# A nanobody interface with 6-pyruvoyl tetrahydrobiopterin synthase

Target, 6-pyruvoyl tetrahydrobiopterin synthase: MTERIGYITRVQSFSACHRLHLTDEENKEVYGKCNNPYGHGHNYKVEVTVRGKIDPVTGMVMNLTDLKRCIEEVIMIPLDHKNLDKDVPYFADVVSTTENLAIYIWDNMAKALPASLLYEIRIHETDKNIVVYRGE

Starting nanobody (VHH): EVQLVESGGGVVQPGGSLRLSCAASGFPFSKYQMYWYRQAAGIERELIASILPSGLKLYVDSVKGRFTISRDNSENTMYLQMNSLRAEDTGLYYCAAHNVLSRPDDKDYWGQGTLVTVSS

The predicted pose of the binder on its target:
């Protein structure tokens, strides 16, 4: 029997804000009239892709309900409606760029999932600004 | 002081059962992801099961249907019920703990391991 490999992706959105690590004067210079003393909010879209054998009995790479629950606990609950810099201890010492957000999500998802299933984290900061991280 | 102490290991015949326990102290157990790892001689530790704070359980294929992970937050204890044991299940079994809110330089917590030997 030929083993077949599948990729499945679950997409979830969350909202969070963050503040650039600049002085108020630098923030004003960079953002101009859009400067917000509480930071800048984004509606992030996160795509979590897992890769693995398609089980010949179940027909699945992974149970999608389990993937959804894992994403909710590992990504949504810690990050949704949060100020990344104030509410998420990881970002007290790490600049809250979308790249570093992808690394944070990768590291925690990789620990939660069975070994070697996690393939890619893709984050849409906006419709046009996308970051992809594959654990490298 | 954080401690994870595994117990319940021993010698068992193929097809037998064992129940491992991991007693935790020194951290807010109910908020941590908990794991069982196993290490056969000469091989790197491998994750075999995890249980998230919500109670979501995840297993590697080699143990699905035979092993059941569980936790009791009131007793700060995690368990692994191991049924239908095979010779390849022989190894040192470790518990570990991780918090998704950890800072980048925070280390996961690890126990010292309990030995499981499956032999005739």
């Amino acid at each position: 029997m030929t083993e077949r490999i599948g990729y499945i992706t679950r997409v979830q959105s969350f909202s969070a804000c963050h503040r650039l690590h600049l002085t108020d004067e630098e923030n004003k210079e960079v953002y101009g009239k859009c400067n917000n003393p509480y930071g800048h909010g984004h509606n992030y879209k996160v795509e979590v892709t897992v890769r693995g054998k398609i089980d010949p009995v179940t027909g699945m790479v992974m149970n999608l309900t389990d993937l959804k629950r894992c994403i909710e606990e590992v990504i949504m609950i810690p990050l949704d409606h949060k100020n990344l810099d104030k509410d998420v201890p990881y970002f007290a010492d790490v600049v809250s760029t979308t790249e570093n957000l992808a690394i944070y999500i990768w590291d925690n998802m990789a620990k939660a999932l069975p070994a070697s299933l996690l393939y890619e984290i893709r984050i849409h900061e906006t419709d046009k600004n996308i970051v992809v991280y594959r654990g490298e | 002081e954080v401690q994870l102490v595994e117990s319940g290991g021993g010698v068992v015949q193929p097809g037998g059962s064992l129940r491992l326990s991991c007693a935790a102290s020194g951290f807010p157990f109910s908020k941590y992801q908990m794991y069982w790892y196993r290490q056969a001689a000469g091989i790197e530790r491998e994750l075999i099961a995890s249980i998230l704070p919500s109670g979501l359980k995840l297993y590697v294929d080699s143990v699905k249907g035979r092993f059941t992970i569980s936790r009791d937050n009131s007793e700060n204890t995690m368990y692994l019920q191991m049924n239908s044991l095979r010779a390849e299940d022989t190894g040192l079994y470790y518990c570990a703990a991780h918090n998704v809110l950890s800072r980048p330089d925070d280390k996961d917590y690890w126990g010292q391991g309990t030995l499981v030997t499956v032999s005739s």

The site was largely helical. The binder's CDR2 loop lay against target residues D66, R69, C70 and E73 and reached A112 and P114. CDR1 met target K111, while CDR3 extended from target V74, Y104, N108 and K111 to P89, Y90, D93 and V94. Residues are numbered sequentially along each chain, not by an antibody scheme.

All structures and binding effects described here were computed rather than measured. Each round made substitutions in the template, meaning the best binder up to that point.

## CDR2 near target D66, A112 and P114

In round 1, the L58→Y variant was predicted to associate with the target less readily than the template. Leucine had rested against target D66 and P114, whereas tyrosine lay against M62 and P114. Binder L52 gained contact with target A112, and binder P53 lost contact with target E73. These shifts offered no clear cause for the decline, and leucine was retained.

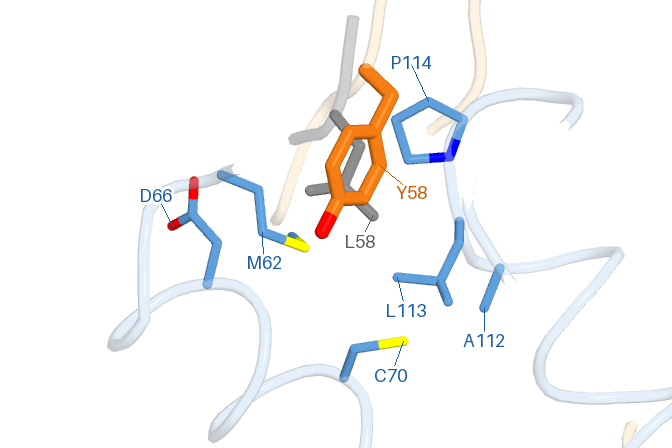
Binder L58→Y near target M62, D66 and P114, with the old side chain gray, the new one orange and target residues blue. Each close-up shows one of several predicted models, with close polar atoms joined by dashes; the description keeps to bonds found in a majority of the models.

For the S50→D and Y59→F variant of round 2, predicted binding deteriorated sharply. Binder S50 had hydrogen-bonded to the backbone of target A112, and Y59 had only grazed target P114. The variant could not be placed reliably and was discarded. Aspartate may have been a poor partner for that backbone, but the two substitutions were not tested separately.

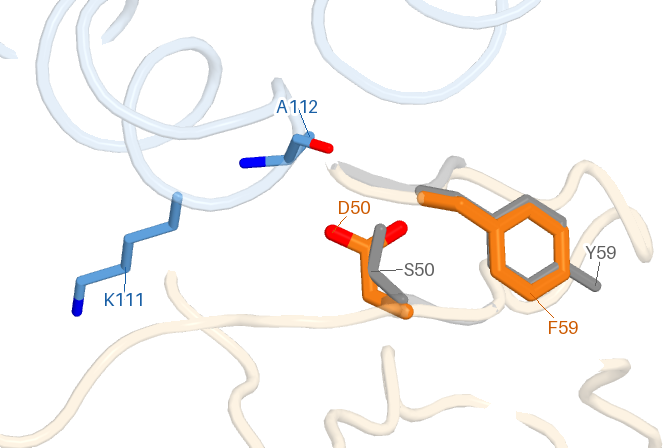
The S50→D and Y59→F variant laid onto the template's pose, beside target K111 and A112.

Round 3 tested L58→A, and the computed verdict was worse binding. Alanine kept the contact with target P114 but did not reach D66. A lone methyl group probably covered too little of this surface, and the template stood.

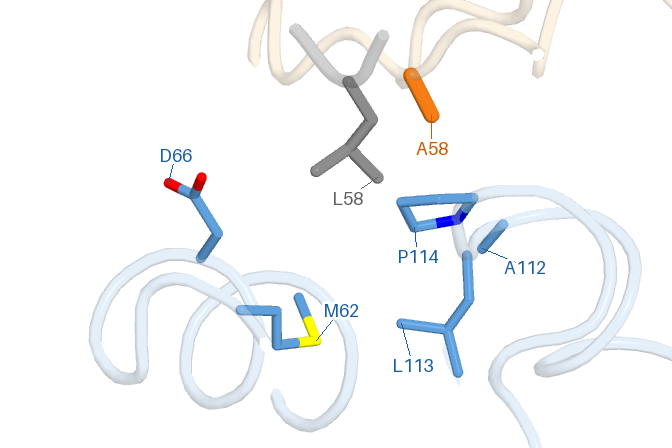
Binder L58→A with target D66, L113 and P114.

## CDR3 and the target helix bearing E73

Round 4 introduced V100→P, and modelled binding strength seemed lower than for the template. Valine had fitted against target V74 and N108, with a backbone hydrogen bond to Y104. Proline only skimmed Y104 and N108. Its ring restricts the backbone and removes the amide hydrogen, either of which could have cost the bond. Valine was kept.

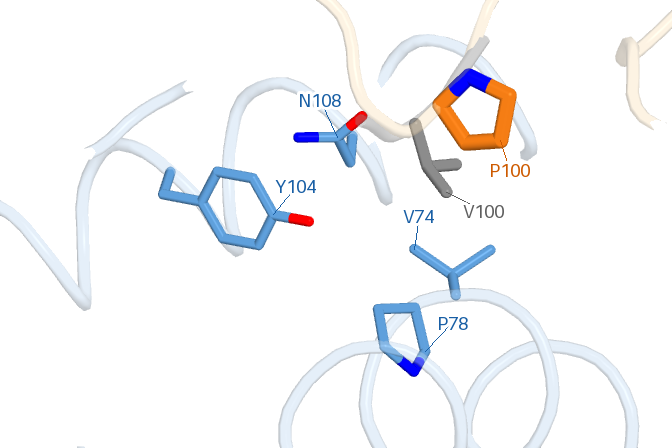
Binder V100→P among target V74, P78, Y104 and N108.

In round 5, the variant carrying S54→R and S102→A was predicted to associate more readily than the template. Arginine gave up serine's side-chain hydrogen bond to target E73, kept the backbone one, and lay along E73 and I77. Binder P53 lost its E73 contact, while position 102 remained at the fringe of target Y90. A long, positive side chain beside a glutamate was a plausible benefit, although this round could not apportion credit. Both substitutions entered the template.

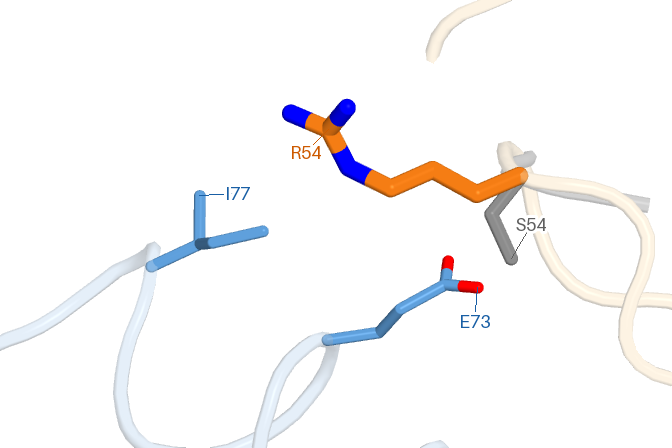
Binder S54→R beside target E73 and I77.

For P104→G in round 6, binding was expected to deteriorate greatly. Proline had nestled against target Y90 and V94, and the glycine variant yielded no dependable binding arrangement. Removing the ring probably sacrificed both nonpolar contact and CDR3 rigidity. Proline stayed.

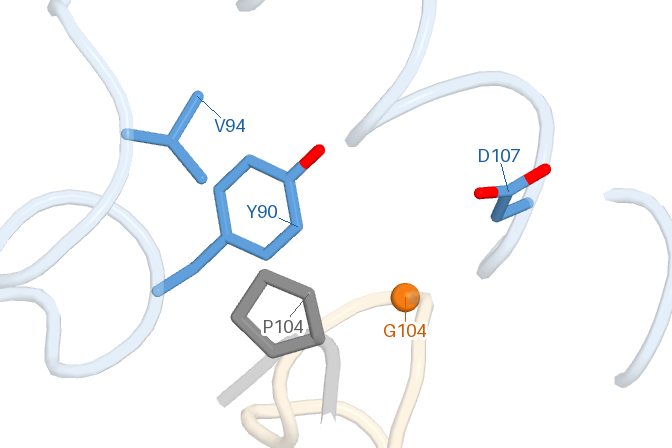
Binder P104→G near target Y90 and V94.

The computed verdict on L101→I in round 7 was weaker binding. Isoleucine preserved the contact with target P89 and added a backbone-to-backbone hydrogen bond with Y90, while the backbone of binder V100 gained a bond to target N108. These apparent gains did not explain the result, and the substitution was dropped.

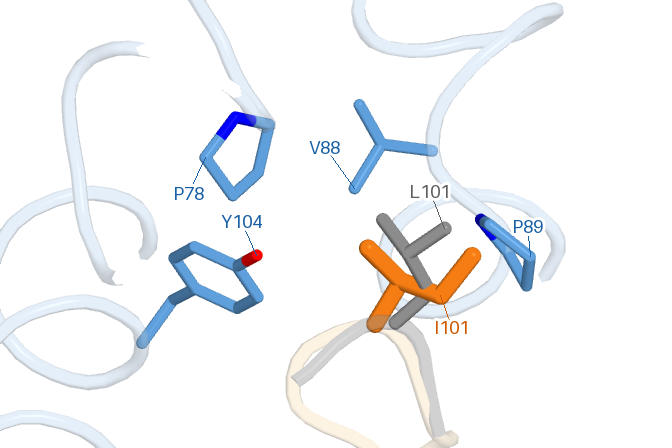
Binder L101→I among target P78, V88, P89 and Y104.

With L56→Q in round 8, predicted binding strength appeared far lower than for the template. Leucine had covered target D66, R69 and C70. Glutamine still touched D66 and R69, hydrogen-bonded to both and made a backbone bond to E73, but lost C70. The patch seemed to prefer nonpolar cover, perhaps because the new bonds did not repay the cost of stripping water from an amide. Leucine was retained.

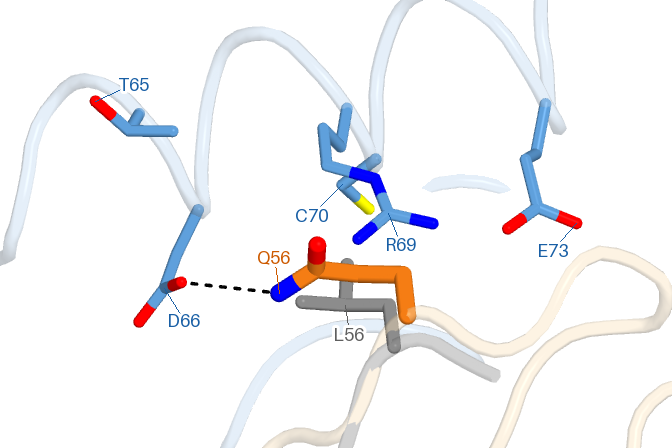
Binder L56→Q against target D66, R69, C70 and E73.

## CDR1 and its neighboring loops

In round 9, the Q33→F variant was predicted to bind more readily than the template. Glutamine had scarcely reached target V74 and A112, whereas phenylalanine pressed against both and against E73. Binder L101 also gained contact with target P78 and a backbone hydrogen bond with Y90. The aromatic ring probably filled a partly nonpolar space that glutamine had left open. F33 was carried forward.

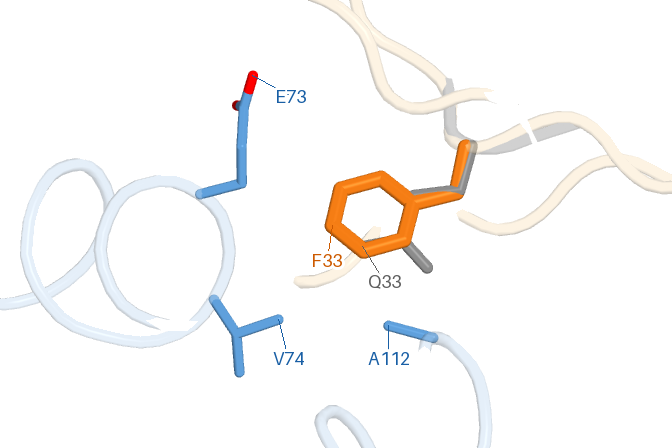
Binder Q33→F with target E73, V74 and A112.

For the P53→K and R54→L variant of round 10, modelled binding remained about the same. Lysine replaced proline's contact with target E73 by a backbone hydrogen bond, and leucine kept arginine's E73 interactions but lost I77. Binder V100 gained contact with target V74, while binder F33 lost target A112. Gains and losses may have cancelled, and the template was unchanged.

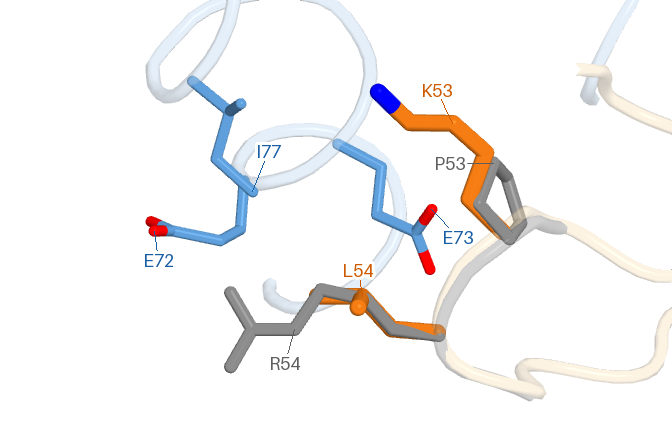
Binder P53→K and R54→L beside target E72, E73 and I77.

Round 11 combined Y35→D with L101→F, and the computed verdict was poorer binding. The nanobody adopted a different pose. Binder Y35 had touched target K111 and hydrogen-bonded to its backbone, but aspartate merely brushed R69. Position 101 left target P78, P89 and Y90 for target K53, D55 and V61, with a backbone bond to T58. Neither substitution could be blamed alone, and neither was kept.

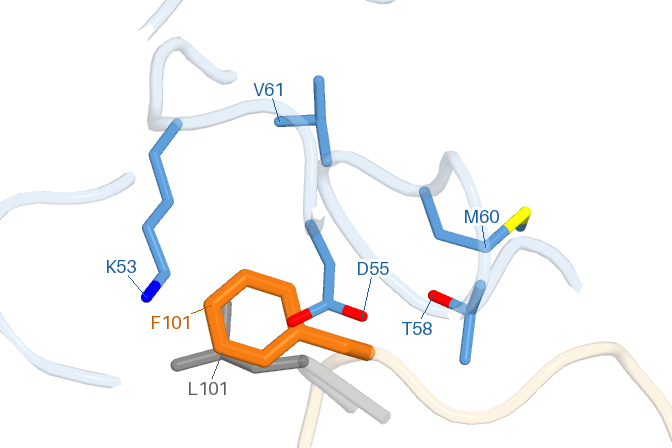
Binder L101→F near target K53, D55, T58 and V61, with the template laid onto the new pose.

With P53→A and L56→K in round 12, predicted binding strength fell far below the template's. Binder P53 had touched target E73, and L56 had covered target D66, R69 and C70. No trustworthy placement emerged for the variant, which was discarded. A penalty for placing charge on the leucine's patch would agree with round 8, although losing the proline may also have mattered.

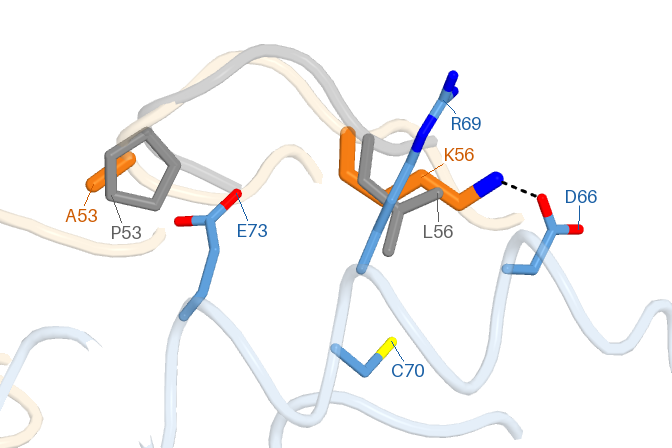
Binder P53→A and L56→K with target D66, R69, C70 and E73.

## The surface from target E73 to K111 and P114

In round 13, the P53→E and H98→Y variant was predicted to associate less readily than the template. Glutamate made a backbone hydrogen bond to target E73 but brought a negative charge close to it. Tyrosine preserved histidine's bond to target N108 and contact with K111, and also leaned on N108. Target A112 exchanged contact with binder F33 for L52, and binder L58 gained target P114. Charge repulsion was a plausible cause but was not isolated. The template stood.

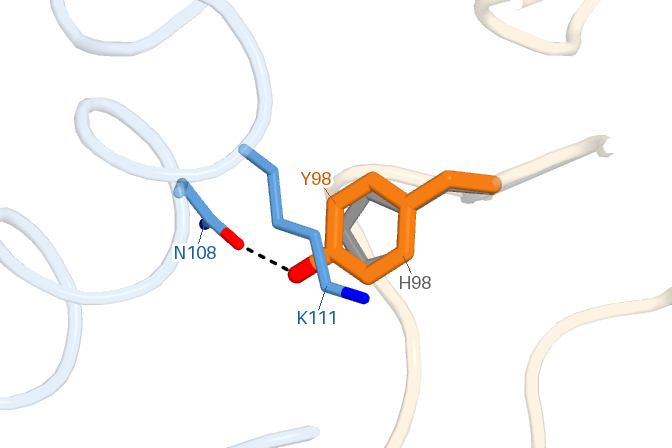
Binder H98→Y beside target N108 and K111.

For R54→S and A102→S in round 14, predicted binding deteriorated. Serine 54 recovered its side-chain hydrogen bond to target E73 but lost arginine's broader contact with E73 and I77, while position 102 still only grazed target Y90. Binder L101 lost target P78, and L58 gained target P114. The reversal agreed with round 5, so R54 and A102 remained.

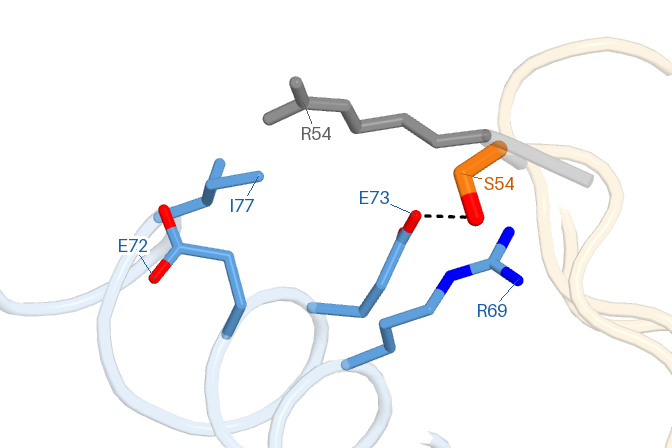
Binder R54→S near target R69, E73 and I77.

The computed verdict on L58→R in round 15 was improved binding. In this template leucine touched target D66, whereas arginine rested on P114. Binder L52 gained target A112, while binder Y35 and L56 lost their packing against target K111 and C70, respectively. These contacts did not readily explain the gain. Attraction to the nearby target D66 might have distinguished arginine from tyrosine and alanine, but no salt bridge appeared, and those residues had been tested in an earlier template. R58 was carried forward.

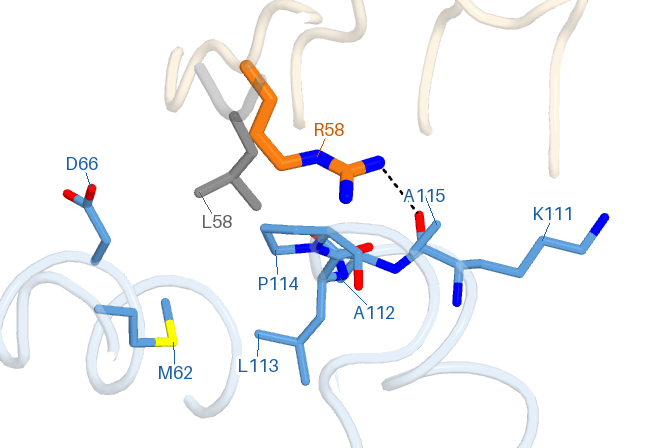
Binder L58→R with target M62, D66, A112 and P114.

With R54→S alone in round 16, modelled binding strength seemed lower than for the template. Serine again traded packing along target E73 and I77 for a side-chain hydrogen bond to E73. Because binder A102 was unchanged, this round isolated a contribution from R54, probably through its reach and complementary charge. Arginine was retained.

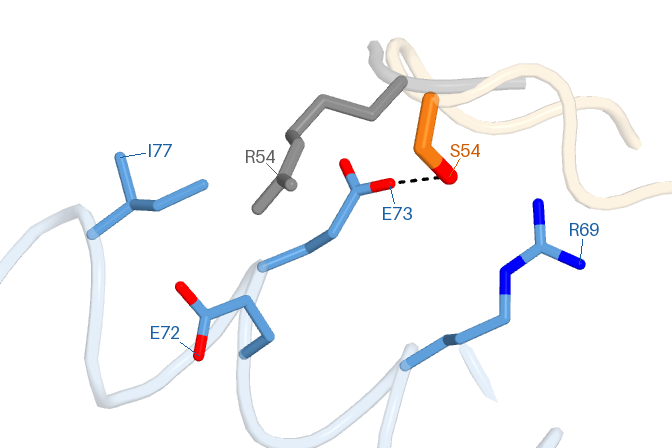
Binder R54→S beside target E72, E73 and I77.

## The interface as a whole

The best design came from round 15 and carried Q33→F, S54→R, L58→R and S102→A. It was predicted to bind far better than the starting nanobody, and its interface was modelled with confidence.

Final nanobody: EVQLVESGGGVVQPGGSLRLSCAASGFPFSKYFMYWYRQAAGIERELIASILPRGLKRYVDSVKGRFTISRDNSENTMYLQMNSLRAEDTGLYYCAAHNVLARPDDKDYWGQGTLVTVSS

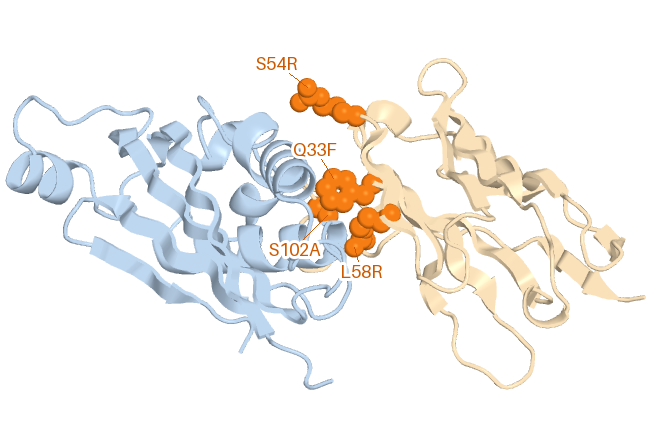
The whole final complex, with the target pale blue, the binder pale orange and side chains that differ from the start as orange spheres.

In CDR1 and CDR2, the predictions favored an aromatic ring at binder position 33 against target E73, V74 and A112, and nonpolar leucine at 56 over target D66 and R69. They preferred arginine to serine at 54, along target E73 and I77, although leucine there was tolerated together with lysine at 53. Arginine was also favored at 58, beside target P114. Binder L52 supplied further nonpolar cover, and Y35 bonded to the backbone of target K111.

In CDR3, the favored design kept V100 against target Y104 and N108, L101 against target P78 and P89, and rigid P104 against target Y90 and V94. Binder H98 hydrogen-bonded to target N108. Binder R103 and D108, neither of which was varied, formed salt bridges with target D93 and K111, respectively. No separate benefit was established for binder A102.

The predictions argued most clearly against glutamine at binder position 56 and glycine at 104, and also against tyrosine or alanine at 58, proline at 100 and isoleucine at 101. Acidic residues at 35, 50 and 53 and lysine at 56 were suspect, but each appeared only alongside another substitution. Overall, the predictions favored close side-chain fit and complementary charge over simply adding hydrogen bonds.